The starting design was an antibody Fv directed at a HalOD1 output domain-containing protein from Halomicrobium.

Target sequence (possibly a single domain of the protein): MGDDTVVQRVIEALAEADGVDPLELDRPLYEAIETDALEALAEHDGEWALQFTVDGHVVAVDGGDEVTVEVA

Starting design: VH: EVKLEESGGGLVQPGGSMKLSCVASGFVFKMYDMNWVRQSPEKGLEWVAEIENINEGYGTHYAESVKGRFTISRDDSKSSVYLQMNNLRPEDTGIYYCTRIFAAILRYWGQGTLVTVSA VL: DIVLTQSPASLAVSLGQRATISCRASESVLDDGINYLNWFQQKPGQPPKLLIYSASRLNSGVPARFSGSGSGTDFSLNIHPMEEDDIAMYFCQQSNSYPYTFGGGTKLEIK

Folding the sequences together gives this model.
Amino acid sequence: MGDDTVVQRVIEALAEADGVDPLELDRPLYEAIETDALEALAEHDGEWALQFTVDGHVVAVDGGDEVTVEVA
Amino acid sequence: EVKLEESGGGLVQPGGSMKLSCVASGFVFKMYDMNWVRQSPEKGLEWVAEIENINEGYGTHYAESVKGRFTISRDDSKSSVYLQMNNLRPEDTGIYYCTRIFAAILRYWGQGTLVTVSA
Amino acid sequence: DIVLTQSPASLAVSLGQRATISCRASESVLDDGINYLNWFQQKPGQPPKLLIYSASRLNSGVPARFSGSGSGTDFSLNIHPMEEDDIAMYFCQQSNSYPYTFGGGTKLEIK
């Protein structure tokens, strides 16, 4: 939790939304976006926002002083 | 942590004007649509207005009951959304909430600011 | 305008039992496979709190005893088991089309 990567945080948020085990979601996320690029973006200093879809969800990732994740 | 804080409410006479403000934090404000929703005992929860984000050209939408009297606006440099209310009527009385919508979901709400329109 | 009709207006449920609240939309809120029907809880002096979105998806941090179901025009919120913390007003809400609209609310109490 305190040191989770942004990819892990997205997987956990999706799992919570669907009520499933996070381990079931690793592959669908990897297939939906380039996860290495998301991790690289999360290390960026500037303000940024990224939105994408995976498995019928919309994911919003906001970057700045902290990276935040929201799933719909 | 997403936070929304409204201000500017109070007592106003019919026909008067008032401007509400909402300051936001915890998200990249310019990328999100913002809304005002009000609540009264007589009418319950009632959506009032929406202003779209920068990528949608800041389009605005209004409930019919306020169109022509209320103006929603935003200042992304201040992470703020506003509601200018003119020609106020007693039926405009209520608690006004600032809300953020994402994917058609009004997930985050402020604590509200009370507007009372009474002679 | 899409009118949302909730029933019942008031409901008393014994601790540990199931509470069921209905919401019927005057027009379908289903668009492109998504039901734009949400459920909110409101306690006195507080803003509405999102419980369920898209008819059946649980908002983060909301207890699993809350669940939603339905599609198109007929929707339900279920609370099981009923707890004291669940005493509140409950509203359905649609964001399929402008104006966004809310149900009239259901007051939930302990029997």

The Fv sat against the target's strands, its heavy-chain CDR-H1 near E47, A49 and D62 and its CDR-H3 over Q51, V58, A60 and the stretch from E70 to A72. The light chain met target G56, H57 and A72 and reached E16 on a helix. Numbering is sequential along each chain. All structures and effects described here are predictions from a structural model, plausible but never checked by experiment. Each variant was made from, and compared with, the best design so far, called the reference.

Heavy-chain Y32H, in CDR-H1, was predicted to impair binding. Like tyrosine, histidine hydrogen-bonded to target D62 and packed against it, so the direct contacts do not explain the difference. Nearby heavy-chain V28 lost its packing on target A49, which suggests that the smaller ring supported the loop less well.

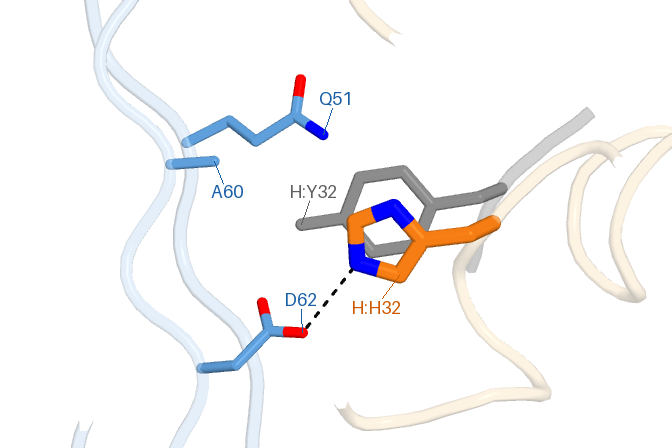
Heavy-chain Y32H, with the old side chain in gray, the new one in orange and target Q51, A60 and D62 in blue. Each close-up shows one of several predicted models, with close polar atoms joined by dashes; a bond that most other predictions lack is treated as absent in the text.

With light-chain R57F, in CDR-L2, predicted affinity stayed about the same. Arginine had rested against target H57 and hydrogen-bonded to the backbone of target G56. Phenylalanine kept the packing but has no side-chain donor. Either that hydrogen bond was worth little or the ring made up for it, and the reference kept its arginine.

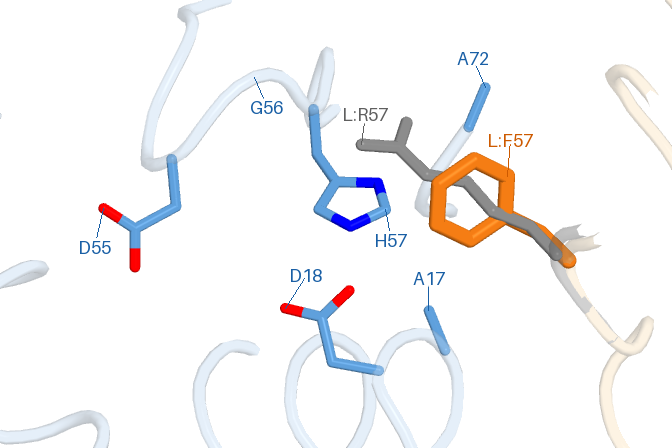
Light-chain R57F among target A17, D18, G56, H57 and A72.

The modelled interface deteriorated with the light-chain framework mutation Y53Q. Tyrosine had packed against target A72, whereas glutamine only grazed it. Heavy-chain I105 also came off A72, and heavy-chain R107 lost its hydrogen bond to the backbone of target V71. Light-chain R57 traded its packing on target H57 for contacts with A17 and the V71 backbone. The ring may therefore have helped seat the end of the target strand between the antibody chains.

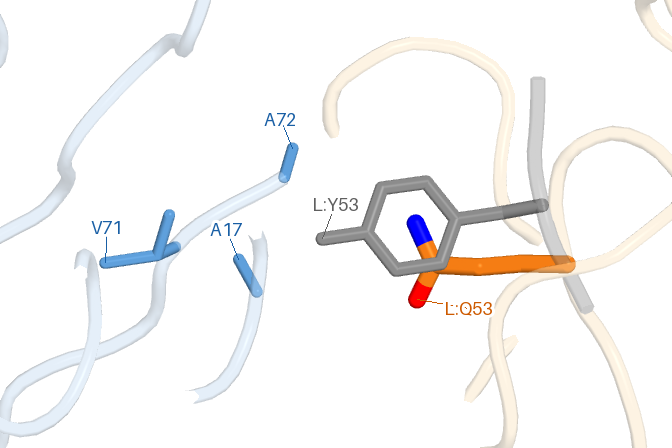
Light-chain Y53Q beside target A17, V71 and A72.

Heavy-chain R100N, in CDR-H3, decreased predicted affinity sharply. Arginine had formed a salt bridge with target E70, which a short, neutral asparagine cannot reproduce. The variant could not be placed reliably on the target, so its contacts are unknown, but the loss of charge and reach is the likely cause.

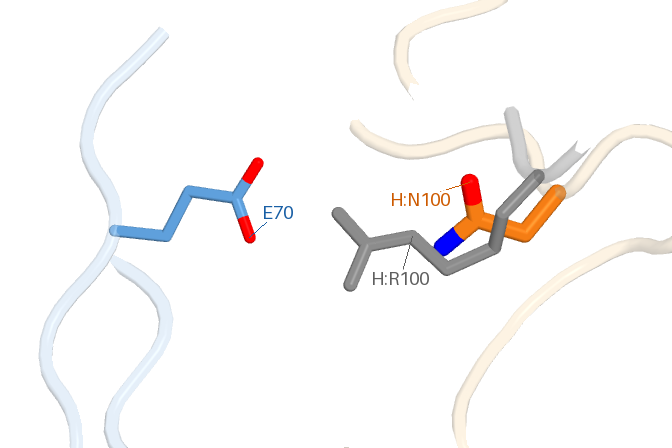
Heavy-chain R100N with target E70.

Predicted affinity increased with heavy-chain F102W, also in CDR-H3. Phenylalanine had lain across target Q51, V58, A60, E70 and A72. Tryptophan kept all of that, extended the packing to V59 and V71, and hydrogen-bonded to Q51. An indole seems well suited here, with a broad face to cover small hydrophobic residues and an NH to offer the neighbouring glutamine. This variant became the reference.

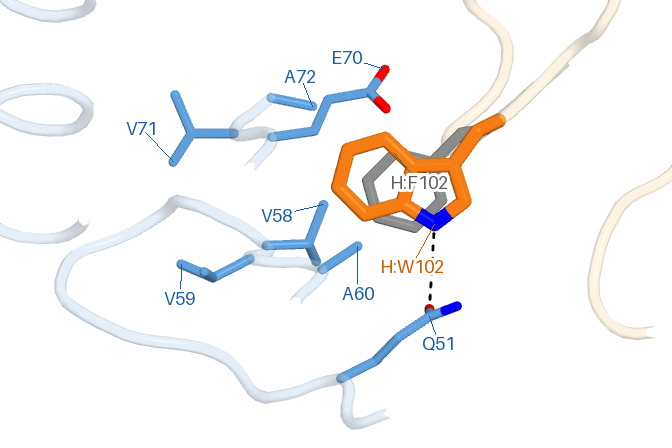
Heavy-chain F102W against target Q51, V58, V59, A60, E70, V71 and A72.

On that background, heavy-chain Y32M was predicted to impair binding. Methionine made only glancing contact with target D62, where tyrosine had both packed and hydrogen-bonded, and the backbone of heavy-chain V28 lost its own bond to D62. A flexible thioether is probably a poor partner for this carboxylate. A backbone hydrogen bond appeared between light-chain L58 and target A17, but evidently did not compensate.

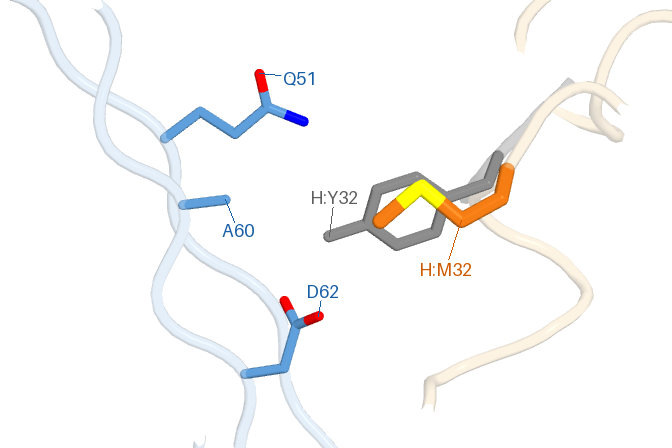
Heavy-chain Y32M near target Q51, A60 and D62.

With heavy-chain Y32L, the modelled interface deteriorated severely. Leucine held no lasting contact with the target, and heavy-chain V28 lost both its packing on target E47 and its backbone bond to D62. Taken with histidine and methionine, this suggests that the site favored a ring carrying a hydrogen-bond donor, with tyrosine fitting best. Short, branched leucine offered neither feature and had less reach than methionine.

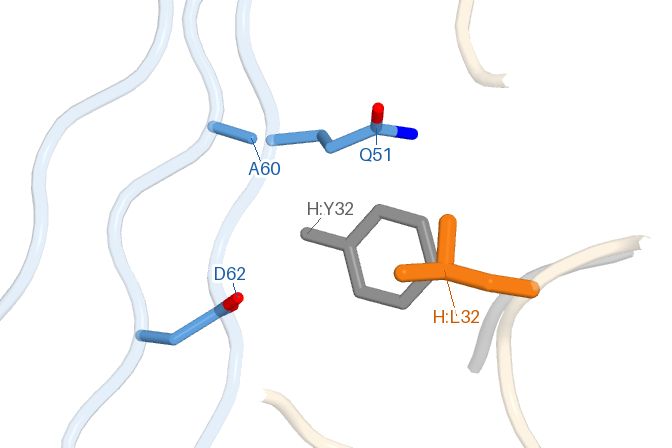
Heavy-chain Y32L near target Q51, A60 and D62.

Heavy-chain W102T caused a large decrease in predicted affinity. No dependable binding arrangement emerged, so threonine's contacts cannot be described. It is far too small to span the surface that tryptophan had covered between target Q51 and A72, and its hydroxyl was presumably no substitute for that packing. Tryptophan stayed.

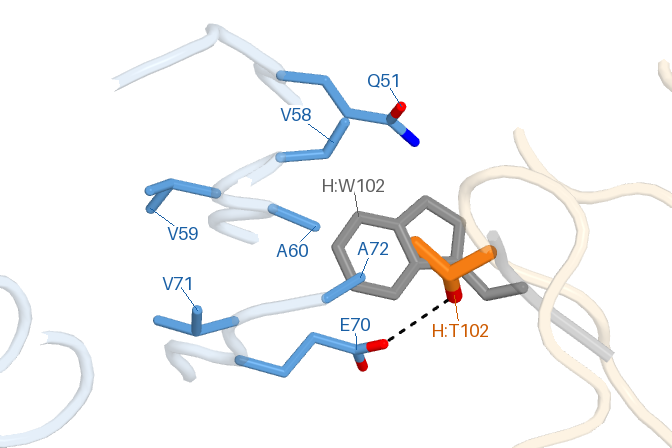
Heavy-chain W102T with target Q51, V58, V59, A60, E70, V71 and A72.

At the end of CDR-H3, heavy-chain Y108R was predicted to impair binding. Tyrosine had only brushed target E70, and although arginine could in principle pair with that glutamate, it made no persistent target contact. Being near an opposite charge was not enough. So small a contact change hardly explains the result, though the tyrosine may have helped support the loop.

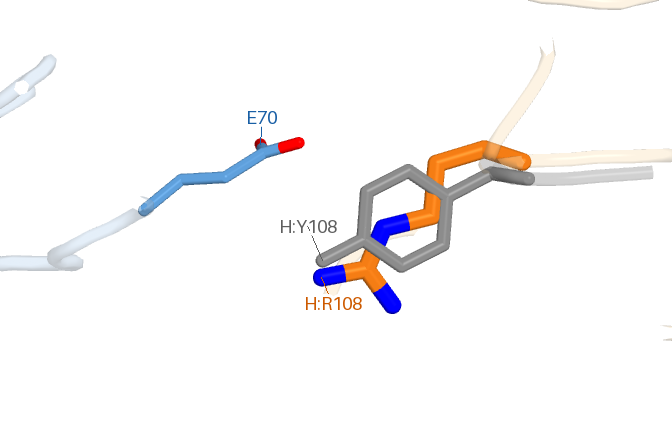
Heavy-chain Y108R with target E70.

Heavy-chain G26R, in CDR-H1, left predicted affinity essentially unchanged. Glycine had made marginal contact with target T68, and arginine did no more despite its length and charge. The position appeared to lie at the rim of the interface, where a large side chain had room but no partner.

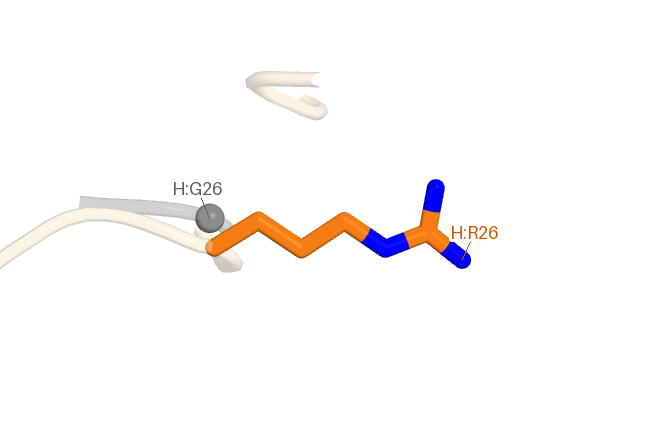
Heavy-chain G26R, with no target residue close enough to be drawn.

With heavy-chain G26S, the modelled interface neither improved nor deteriorated appreciably. Serine skimmed target E66 as well as T68, and elsewhere light-chain R57 formed a salt bridge with target D18, without any clear net benefit. This again pointed to a tolerant, peripheral position, and the reference retained glycine.

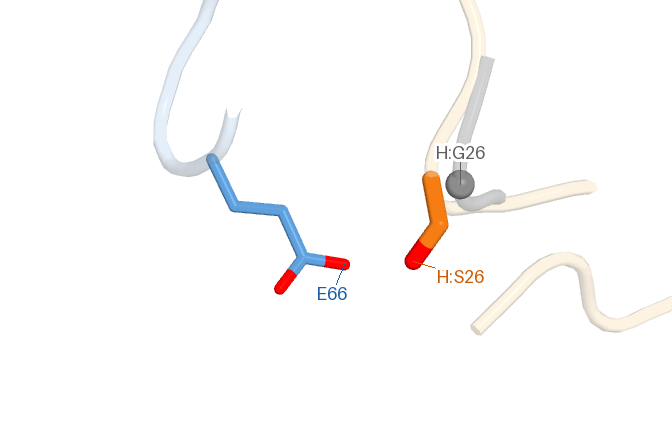
Heavy-chain G26S beside target E66.

Heavy-chain R107H, in CDR-H3, was predicted to impair binding greatly. Arginine had packed along target E70, formed a salt bridge with it and hydrogen-bonded to the backbone of V71. The variant's position on the target was too uncertain to assign contacts. Histidine is shorter and mostly uncharged at neutral pH, so it probably could not serve the carboxylate and the backbone together.

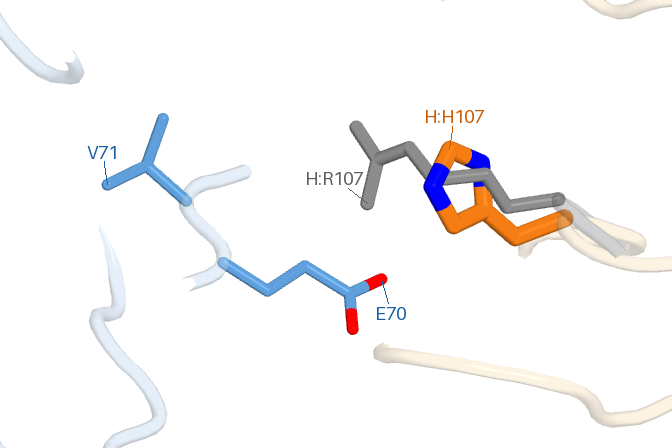
Heavy-chain R107H, laid onto the reference's pose, with target E70 and V71.

Predicted affinity decreased steeply with heavy-chain R107Y, which also yielded no trustworthy placement on the target. Tyrosine is longer than histidine and can donate a hydrogen bond, but it has no positive charge. Together with heavy-chain R100N, these variants suggest that the arginines around target E70 anchored the complex, and that neither could cover for the other.

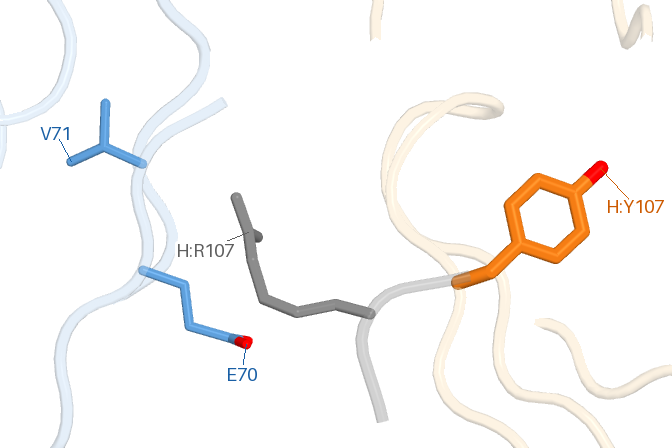
Heavy-chain R107Y with target E70 and V71.

Light-chain Y53L made the modelled interface deteriorate. Leucine did not maintain tyrosine's contact with target A72. As with glutamine, heavy-chain I105 lost A72 and heavy-chain R107 lost the V71 backbone, and this time light-chain R57 also lost its bond to target G56. Since polar and aliphatic replacements disturbed the same neighbours, the size and flat shape of tyrosine probably mattered more than hydrophobicity alone.

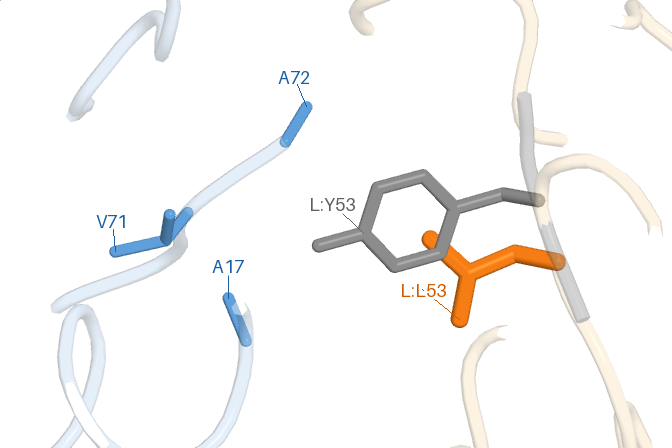
Light-chain Y53L beside target A17, V71 and A72.

Light-chain S60K, in CDR-L2, was predicted to make little difference to binding. Serine had hydrogen-bonded to target E16, while lysine came only into passing contact and formed no salt bridge. The serine bond was perhaps worth little, as is common for polar contacts that compete with water. The mutation was not carried forward.

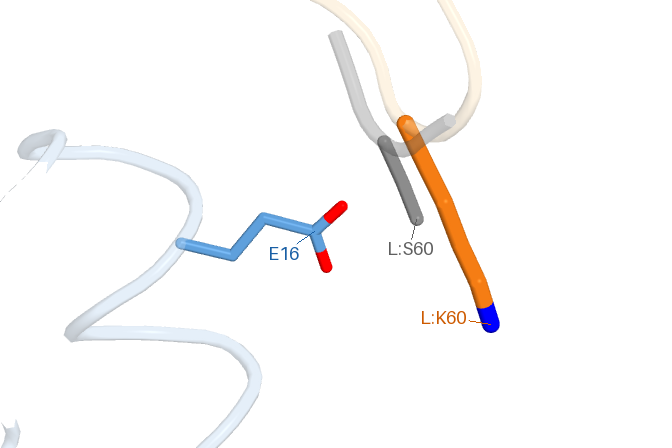
Light-chain S60K with target E16.

The modelled interface improved with heavy-chain F27N, in CDR-H1. Phenylalanine had scarcely reached target D62. Asparagine hydrogen-bonded to the backbone of target D62 and E66 and packed against D62, G63 and G64. A small amide plausibly suits this glycine-rich turn, where backbone groups are accessible and a phenyl ring has no comparable way to engage them.

Other contacts shifted too. Heavy-chain Y108 settled against target E70, and light-chain R57 gained a salt bridge with target D18 and a hydrogen bond to H57. Heavy-chain V28 gave up its packing on target E47 and its backbone bond to D62. The benefit may thus have included a wider adjustment of the fit. This variant, carrying heavy-chain F27N and F102W, became the reference.

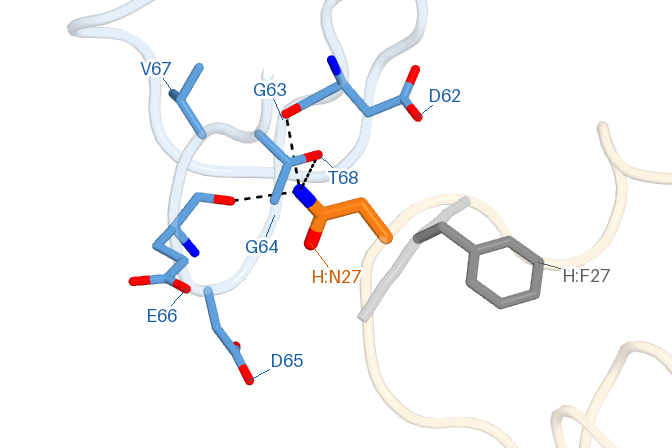
Heavy-chain F27N along the target segment from D62 to T68.

Light-chain L58F, in CDR-L2, increased predicted affinity. Leucine had engaged the target only through a backbone-to-backbone hydrogen bond with A17. Phenylalanine preserved that bond and added packing on target A17 and G19, where the helix runs into a loop. Such small residues probably leave a shallow surface on which a flat ring can lie. Light-chain R57 lost its hydrogen bond to target H57, but the balance was favorable and the mutation was kept.

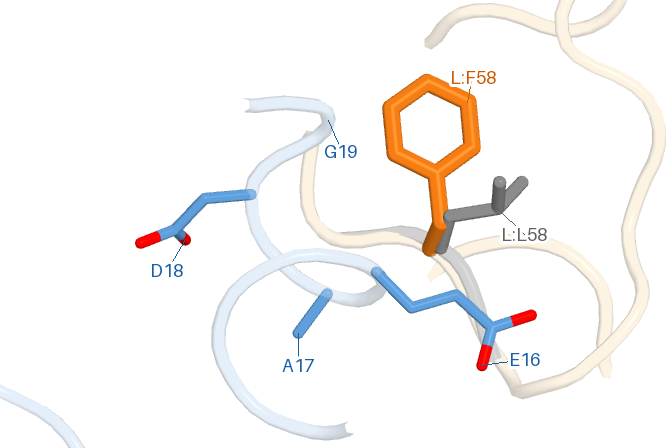
Light-chain L58F beside target E16, A17, D18 and G19.

The best design overall combined heavy-chain F27N and F102W with light-chain L58F. Its predicted affinity was far higher than that of the starting design, and its interface was modelled with confidence. In that complex, heavy-chain N27 also hydrogen-bonded to target T68.

Final design: VH: EVKLEESGGGLVQPGGSMKLSCVASGNVFKMYDMNWVRQSPEKGLEWVAEIENINEGYGTHYAESVKGRFTISRDDSKSSVYLQMNNLRPEDTGIYYCTRIWAAILRYWGQGTLVTVSA VL: DIVLTQSPASLAVSLGQRATISCRASESVLDDGINYLNWFQQKPGQPPKLLIYSASRFNSGVPARFSGSGSGTDFSLNIHPMEEDDIAMYFCQQSNSYPYTFGGGTKLEIK

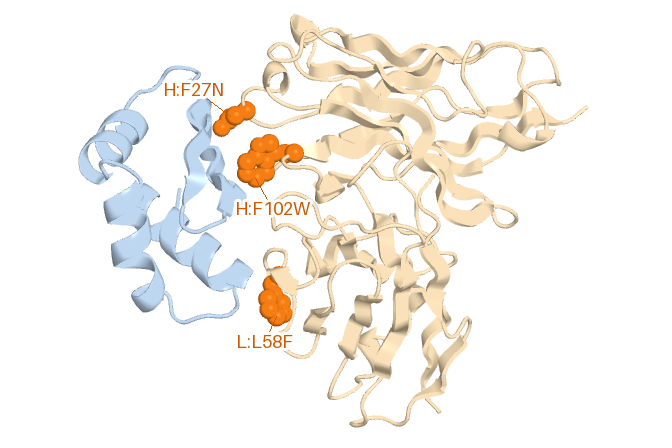
The whole final complex, with the target in pale blue, the binder in pale orange and the side chains that differ from the start as orange spheres.

For this target, the predictions favored an interface built on CDR-H3: a large aromatic at heavy-chain 102, best of all tryptophan, covering the patch around target V58 and A60 and bonding to Q51, with arginines at heavy-chain 100 and 107 pairing with target E70. Around that core they favored tyrosine at heavy-chain 32 for target D62, a small amide at heavy-chain 27 for the backbone of the adjoining turn, tyrosine at light-chain 53 against target A72, and phenylalanine at light-chain 58 over target A17 and G19.

Heavy-chain 26 and light-chain 57 and 60 tolerated the replacements tried, without gain. The predictions argued against replacing either CDR-H3 arginine, shrinking heavy-chain 102, or giving up the tyrosines at heavy-chain 32 and light-chain 53. Although the target is acidic, extra positive charge at heavy-chain 26 or 108 or light-chain 60 was neutral at best. The predicted gains came from uncharged side chains that matched the local shape and hydrogen-bonding groups.